# Reading the Interface of a Two-Helix Grip on a DUF4180 Protein

The target is a bacterial DUF4180 domain-containing protein.

Target sequence: MKTDIMRKNETEVAVIYSDEPLITDIQSALDLAMTVKHETGCTNIALNKDAVTDGFFILSTCLAGEILQKFVNYGIRFAIYGDFSKYTDGWLF

Starting binder: QSIEEQFERNLEYMTEGHERNPGNRYLREAFAIAYAFARGTGFVPRDSRAFRRAERLYRRYFQ

Structure prediction before any mutation:
Amino acid sequence: MKTDIMRKNETEVAVIYSDEPLITDIQSALDLAMTVKHETGCTNIALNKDAVTDGFFILSTCLAGEILQKFVNYGIRFAIYGDFSKYTDGWLF
Amino acid sequence: QSIEEQFERNLEYMTEGHERNPGNRYLREAFAIAYAFARGTGFVPRDSRAFRRAERLYRRYFQ
């Protein structure tokens, strides 16, 4: 896992890269966010797409909704970056 | 491709998801979070097509 803190307009973003999934369920998502917050103080998190399990993008799993609701509750802003070409037709059902 | 361009693609992806499925609560939340990230961090230019499209969608459904 590689973390770069990037700054713009008095805000910081923890830009995380991983070759392996880091977010695979609700608990792993919370563990990542809390670890980043504790170690860096940053609550704005960006994560490469390949570090997020494919199930996140499958709506019937409800994983995205539950994880994102938790992030809102803990004051976490979240973005996914990288290659979305596999999902160019939108979210999977 | 710069990180800012990749954040623009994130915003576009989440914007399209909500636009195509306006009744889906999970996609609405994913869009709202992507917009909050873009607006709150400044990494997506406010004059970009991605940001203006997202802002129009946000005003339509969240105002």
């Amino acid at each position: 896992m590689k973390t770069d803190i990037m700054r713009k307009n008095e805000t910081e973003v923890a830009v995380i890269y991983s070759d392996e999934p880091l977010i695979t369920d609700i608990q792993s998502a919370l563990d990542l966010a809390m670890t980043v917050k504790h170690e860096t103080g940053c609550t704005n998190i960006a994560l490469n797409k390949d570090a997020v399990t494919d199930g996140f993008f499958i709506l019937s799993t409800c994983l995205a909704g539950e994880i994102l609701q938790k992030f809102v509750n803990y004051g976490i802003r979240f973005a996914i970056y990288g290659d979305f070409s596999k999902y160019t037709d939108g979210w999977l059902f | 491709q710069s990180i800012e361009e990749q954040f623009e693609r994130n915003l576009e992806y989440m914007t399209e998801g909500h636009e195509r499925n306006p009744g889906n609560r999970y996609l609405r939340e994913a869009f709202a979070i992507a917009y909050a990230f873009a607006r709150g961090t400044g990494f997506v230019p406010r004059d970009s097509r991605a940001f203006r499209r997202a802002e129009r969608l946000y005003r339509r459904y969240f105002q």

Everything here is computed, not measured: the structures are predicted, and a model's own judgement of the interface, not a binding assay, settles each outcome.

## Helix 1 and the loop that follows it

The first variant carried Y13F, on the binder's helix 1. Predicted affinity rose sharply, and the mutation was carried forward. Tyr13 had sat among the target's Phe57, Phe84, Tyr87, Gly90 and Trp91, and Phe13 touched the same residues. What changed was the hydroxyl, which made no hydrogen bond to the target in the starting model. Removing a polar group from such greasy surroundings probably helped.

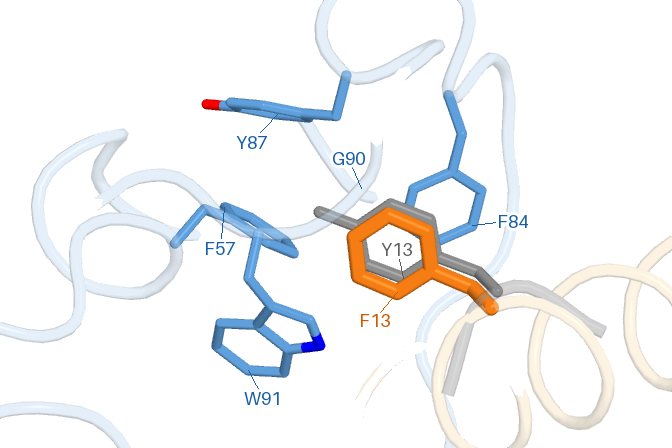
Y13F, with the old side chain in gray, the new one in orange and the target's Phe57, Phe84, Tyr87, Gly90 and Trp91 in blue. Throughout, dashed lines are the polar contacts of just the one model drawn; the description keeps to bonds found in a majority of the models.

The next variant combined N21H + Y26R + I33G + G42L, spread over the loop between the helices, helix 2 and the loop after it. The modelled interface deteriorated badly, so the running best stayed put. His21 gained contact with the target's Phe93, and Leu42 with Asn9. Against that, Arg26 kept Cys62 but lost Gly65, while Gly33 gave up the contacts Ile33 had made with Leu68 and Val72. Asn10, itself unchanged, lost its hydrogen bond to the backbone of Ile80. Losing the Ile33 side chain is one plausible contributor, but the mutations came together and none can be blamed alone.

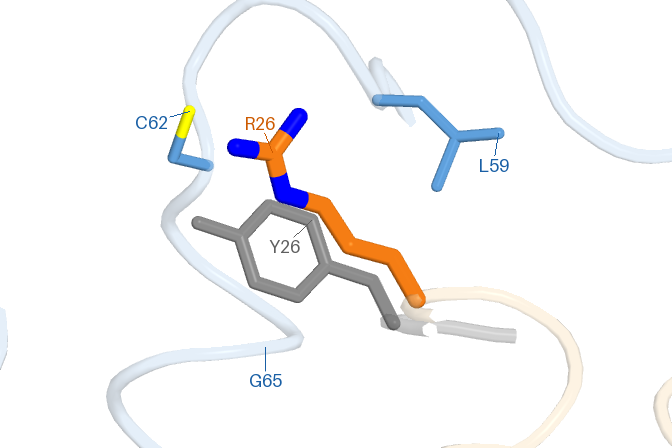
Y26R, one of the four mutations, near the target's Leu59, Cys62 and Gly65.

N10F, on helix 1, was then tried by itself. It was predicted to be tolerated, with affinity essentially unchanged, and it was not kept. Asn10 had lain against Ala79 and Ile80, with its side chain hydrogen-bonded to the backbone of Ile80. Phe10 lost that bond but still touched both residues and reached Phe84 as well. The new nonpolar contact may roughly have paid for the lost hydrogen bond.

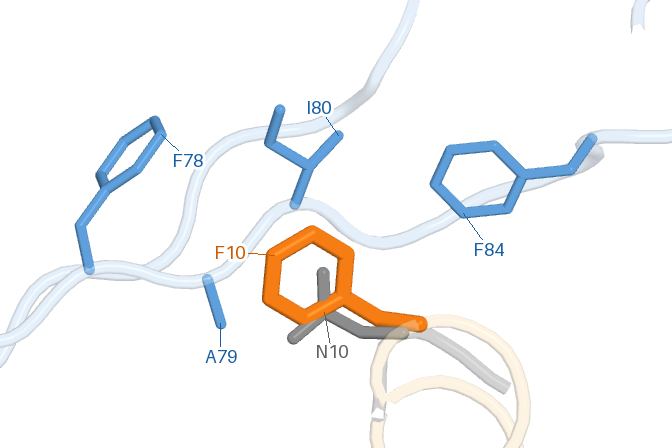
N10F beside the target's Phe78, Ala79, Ile80 and Phe84.

## Facing the target's helix and first strand

E29L lies on helix 2, facing one of the target's helices. It was predicted to be advantageous, a plain gain, and joined the running best. Glu29 had only skirted Leu68 and Val72, whereas Leu29 settled against Leu68 and Gln69. An uncharged, greasy side chain probably suits a neighborhood containing Leu68 better than a carboxylate does.

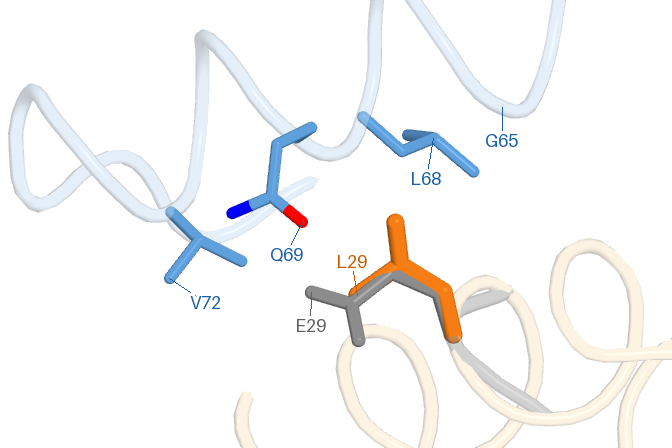
E29L facing the target's Gly65, Leu68, Gln69 and Val72.

I3Y came next, near the start of helix 1. Predicted affinity fell, and the running best kept Ile3. In that design Ile3 touched the target's Met6; Tyr3 kept this contact and added Val15 and Tyr81. Elsewhere, Phe37 lost its contact with Asn44. The contacts at position 3 would suggest a gain, so they don't explain the loss, though the larger, more polar side chain may simply fit less well.

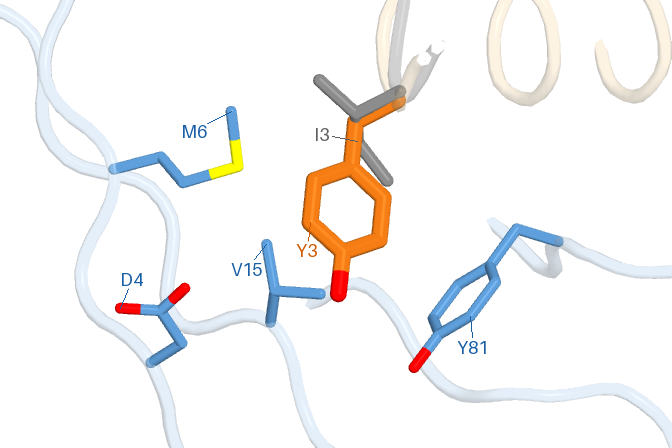
I3Y near the target's Asp4, Met6, Val15 and Tyr81.

Another combined variant carried N10F + N21H + Y26S + F43V, touching both helices and both loops. The modelled interface improved, and all four mutations were carried forward. Phe10 again exchanged Asn10's hydrogen bond for contact with Phe84, and His21 again met Phe93. Ser26 gave up most of Tyr26's contact with Cys62 and Gly65. Val43 kept Met6 but let go of Arg7, Lys8 and Val13, and the salt bridge between the binder's Glu4 and the target's Lys8 disappeared. N10F had made no difference alone, so the gain may come from the other mutations or from the combination; this variant cannot say which.

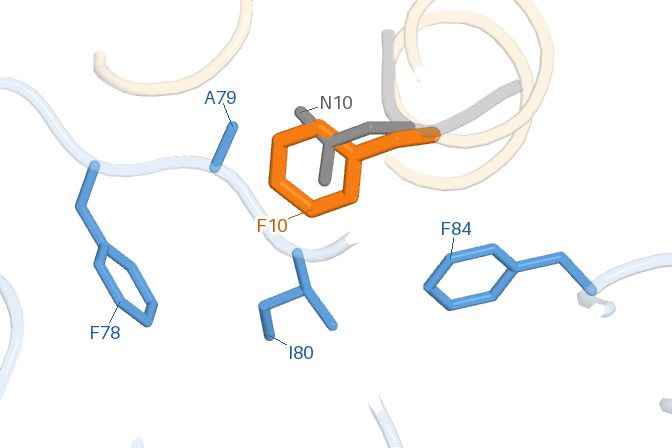
N10F, one of the four mutations, beside the target's Phe78, Ala79, Ile80 and Phe84.

## Helix 2 over the strands, and neighboring positions

F37Y altered a helix 2 residue that lies over the target's strands. It was predicted to be severely damaging, and Phe37 stayed. Phe37 had touched Val13, Asn44, Arg77, Phe78 and Ala79; Tyr37 kept all of these except Asn44. Ile3 and Ile33 also lost contacts, with Met6 and Phe78 respectively. With the ring still in place, the added hydroxyl is the likely problem, a polar group among largely nonpolar neighbors.

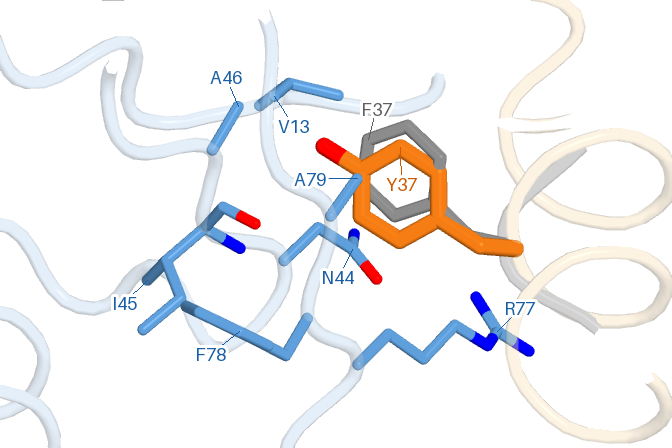
F37Y over the target's Val13, Asn44, Ile45, Ala46, Arg77, Phe78 and Ala79.

E16R reversed a charge on helix 1. Predicted affinity held steady, and the running best was left as it was. Neither Glu16 nor Arg16 made a steady contact with the target, which probably explains why even a charge reversal mattered so little. The model did show Arg20 gaining a hydrogen bond to the backbone of Asp89 and Phe7 losing Met6, with no net effect.

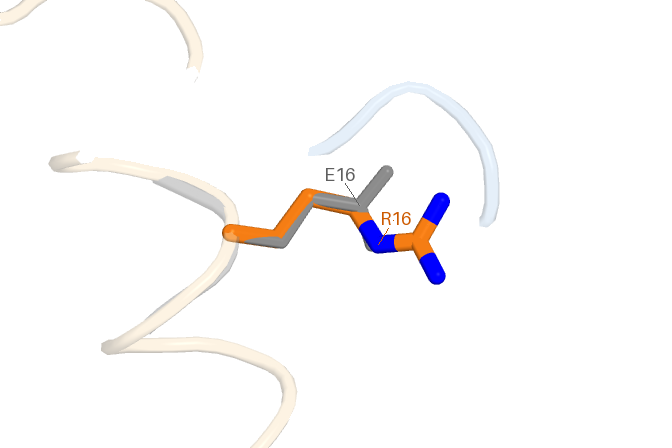
E16R on helix 1, with no target residue close enough to be drawn.

F37T returned to the residue over the strands. The predicted loss was again large, and the mutation was dropped. Where Phe37 had lain across Val13, Asn44, Arg77, Phe78 and Ala79, the model could not place Thr37 with any confidence. Threonine is much smaller than phenylalanine and carries a hydroxyl, so it probably cannot replace the broad nonpolar surface that was lost.

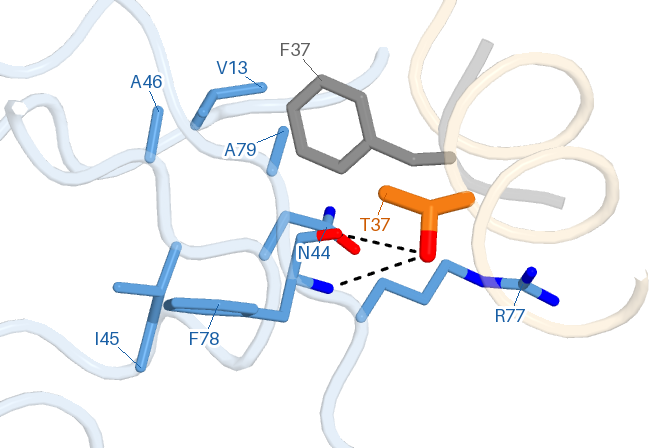
F37T over the target's Val13, Asn44, Ile45, Ala46, Arg77, Phe78 and Ala79.

I33S changed a helix 2 residue one turn before Phe37. The modelled interface improved, and Ser33 entered the running best. Ile33 had touched Leu68, Val72 and Phe78, while Ser33 kept only Leu68. Arg20 gained a hydrogen bond to the backbone of Asp89, but the same bond had appeared with E16R without any benefit. The contacts don't explain this gain, which runs against the usual expectation that a greasy residue belongs beside greasy neighbors.

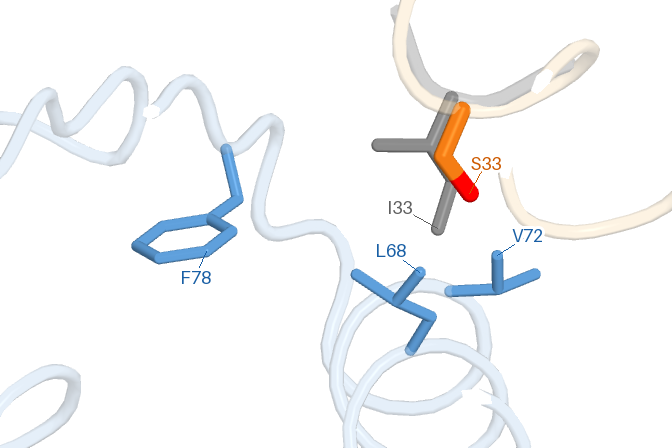
I33S near the target's Leu68, Val72 and Phe78.

## Between the helices and along their flanks

N24A sits in the loop joining the two helices. It was predicted to be tolerated, with no real change, and Asn24 remained. Asn24 had come only marginally close to the target's Leu59 and Phe93, and Ala24 made no steady contact at all. There was little interaction to lose, which probably accounts for the flat result.

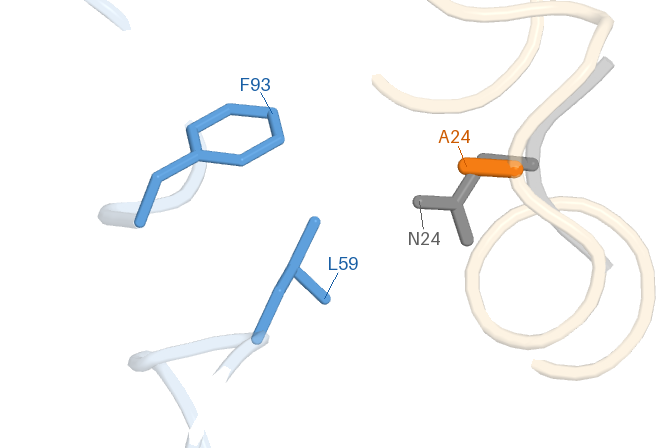
N24A near the target's Leu59 and Phe93.

A36D placed an acidic residue on helix 2. Predicted affinity was about level with the running best, which kept Ala36. Ala36 had been only marginally close to Arg77, whereas Asp36 formed a salt bridge with it, a natural pairing of opposite charges. Ser33 meanwhile lost its contact with Leu68. The salt bridge brought no predicted benefit, perhaps because pulling charged groups out of water costs about as much as their attraction returns.

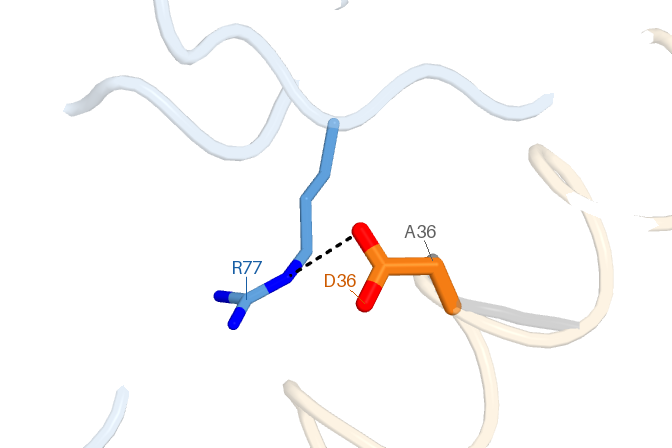
A36D beside the target's Arg77.

F10P put a proline into helix 1. Predicted affinity fell, and Phe10 was retained. Pro10 still touched Ile80 and Phe84 and picked up Tyr81, but lost Ala79. Nearby, the hydrogen bond from Gln6's side chain to the backbone of Gly82 gave way to one between the two backbones. Proline has no backbone N–H to give to a helix, so strain in helix 1 is a likely cause.

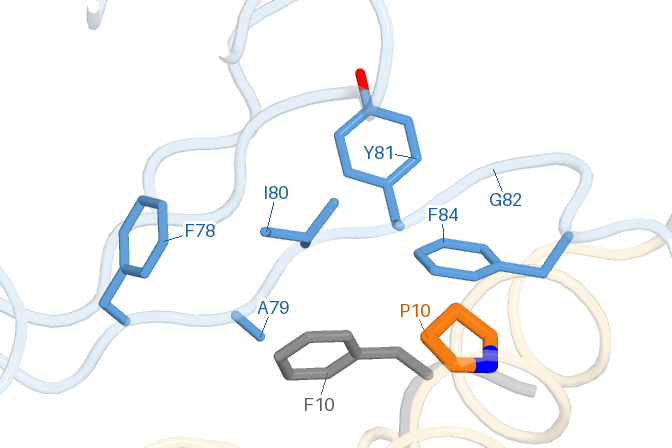
F10P near the target's Phe78, Ala79, Ile80, Tyr81, Gly82 and Phe84.

L27F enlarged a side chain near the start of helix 2. The modelled interface deteriorated, and Leu27 stayed. Phe27 held on to Leu27's contacts with Leu59 and Trp91 and added Phe93. At the same time, the binder's Phe13 lost its contacts with Phe57 and Trp91. The bulkier ring may have disturbed its neighbor, so that the local gain came at a price.

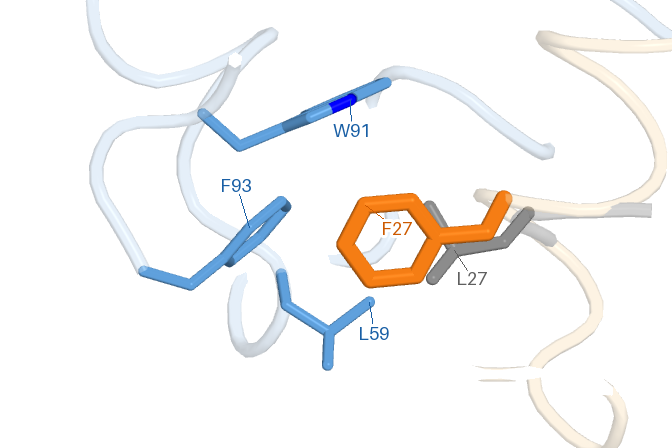
L27F near the target's Leu59, Trp91 and Phe93.

## The strands and the aromatic loops again

F37I offered a nonpolar alternative at position 37. It was predicted to be strongly damaging, and Phe37 was kept once more. Ile37 still touched Arg77, Phe78 and Ala79 and met Asn44, but lost Val13. Ile3 and Glu4 both lost Met6. Since isoleucine is greasy but not aromatic, the result suggests that nonpolar character alone is not enough here and that the flat ring matters.

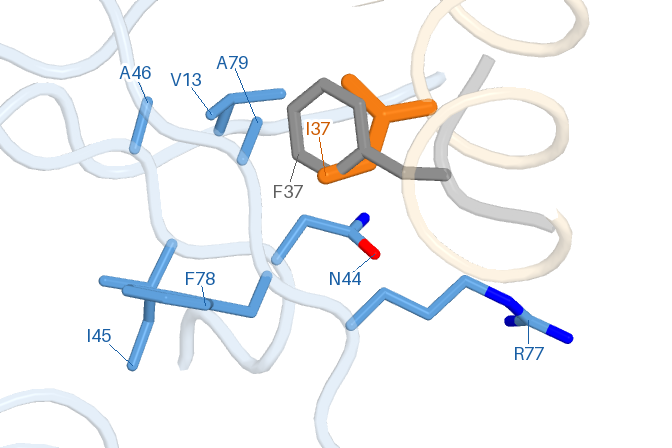
F37I over the target's Val13, Asn44, Ile45, Ala46, Arg77, Phe78 and Ala79.

F13L revisited the helix 1 position among the target's aromatic residues. Predicted affinity barely moved, and Phe13 stayed. Leu13 kept Phe84, Tyr87 and Gly90, lost Phe57 and Trp91, and gained Leu92. Met14 also lost Trp91, while Arg9 gained a hydrogen bond to the backbone of Tyr87. Both side chains are nonpolar, which may be what this position chiefly needs.

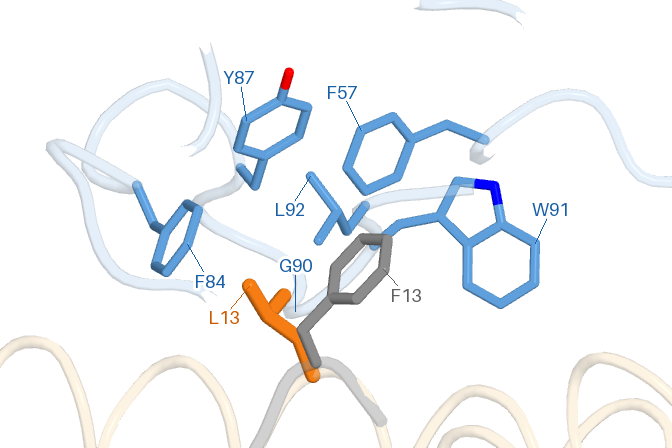
F13L among the target's Phe57, Phe84, Tyr87, Gly90, Trp91 and Leu92.

V43W put a large aromatic residue in the loop after helix 2. A predicted loss followed, and Val43 remained. Val43 had touched only Met6; Trp43 also reached Arg7, Lys8 and Val13, and hydrogen-bonded to Thr11 and to the backbone of Lys8. Even the salt bridge between Glu4 and Lys8 returned. The contacts don't explain the decline, though so large a side chain may be hard to accommodate.

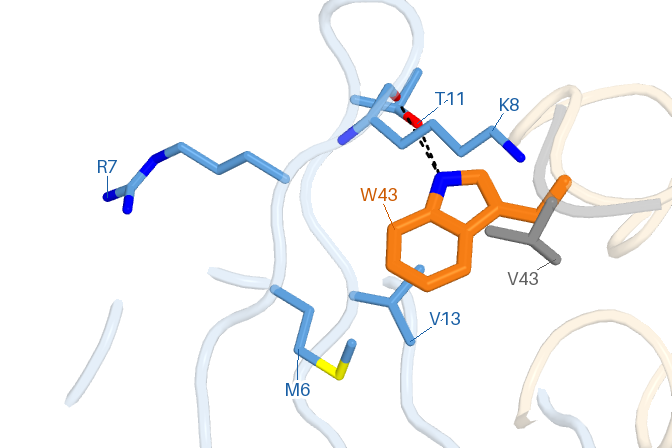
V43W near the target's Met6, Arg7, Lys8, Thr11 and Val13.

F10Y added a hydroxyl at position 10. It was predicted to be tolerated, leaving affinity about the same, and Phe10 stayed. Tyr10 touched Ala79, Ile80 and Phe84, just as Phe10 had. Unlike position 37, this spot seems indifferent to the extra polar group.

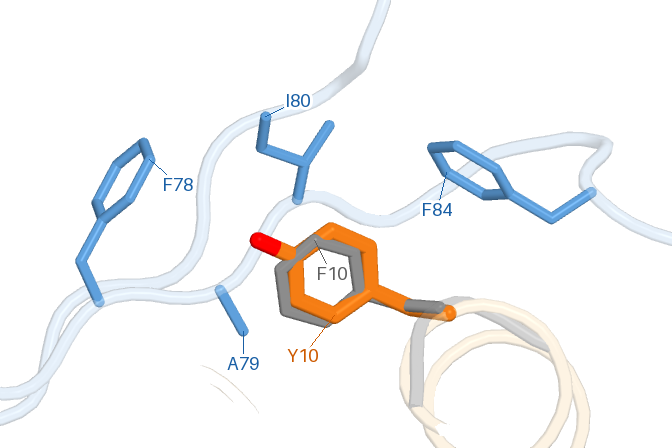
F10Y beside the target's Phe78, Ala79, Ile80 and Phe84.

The overall best was therefore the running best that already held Y13F + E29L + N10F + N21H + Y26S + F43V + I33S. Its modelled interface was confident, and its predicted affinity far exceeded the starting design's.

Final design: QSIEEQFERFLEFMTEGHERHPGNRSLRLAFASAYAFARGTGVVPRDSRAFRRAERLYRRYFQ

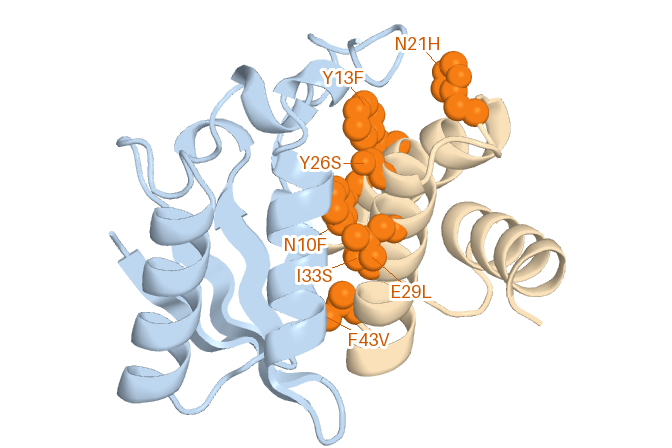
The whole final complex, with the target in pale blue, the binder in pale orange and the side chains that differ from the start as orange spheres.

## What this target wants from a binder

The predictions favor a phenylalanine at position 37 above all, lying over the target's Val13, Arg77, Phe78 and Ala79. Tyrosine, threonine and isoleucine each brought a large predicted loss, so the position appears to need a ring without a hydroxyl.

Position 13, facing Phe84, Tyr87 and Gly90, favors a nonpolar side chain: phenylalanine far outdid tyrosine, and leucine matched it. Leucine is favored over glutamate at position 29, beside Leu68, and over phenylalanine at position 27, beside Leu59 and Trp91. Near Met6, isoleucine is favored over tyrosine at position 3, and valine over tryptophan at position 43.

Position 10 accepts asparagine, phenylalanine or tyrosine, but proline is best avoided. Serine beat isoleucine at position 33 for reasons the contacts leave open. His21, Ser26 and the change from Phe43 to Val43 were tested only in combinations, so their separate value is unknown. Positions 16, 24 and 36 tolerated the changes tried.

More contact was no guarantee of a better prediction: larger side chains at positions 3, 27 and 43 all gained contacts and all lost ground. The predictions favor side chains that match their surroundings in size and polarity over those that simply reach further.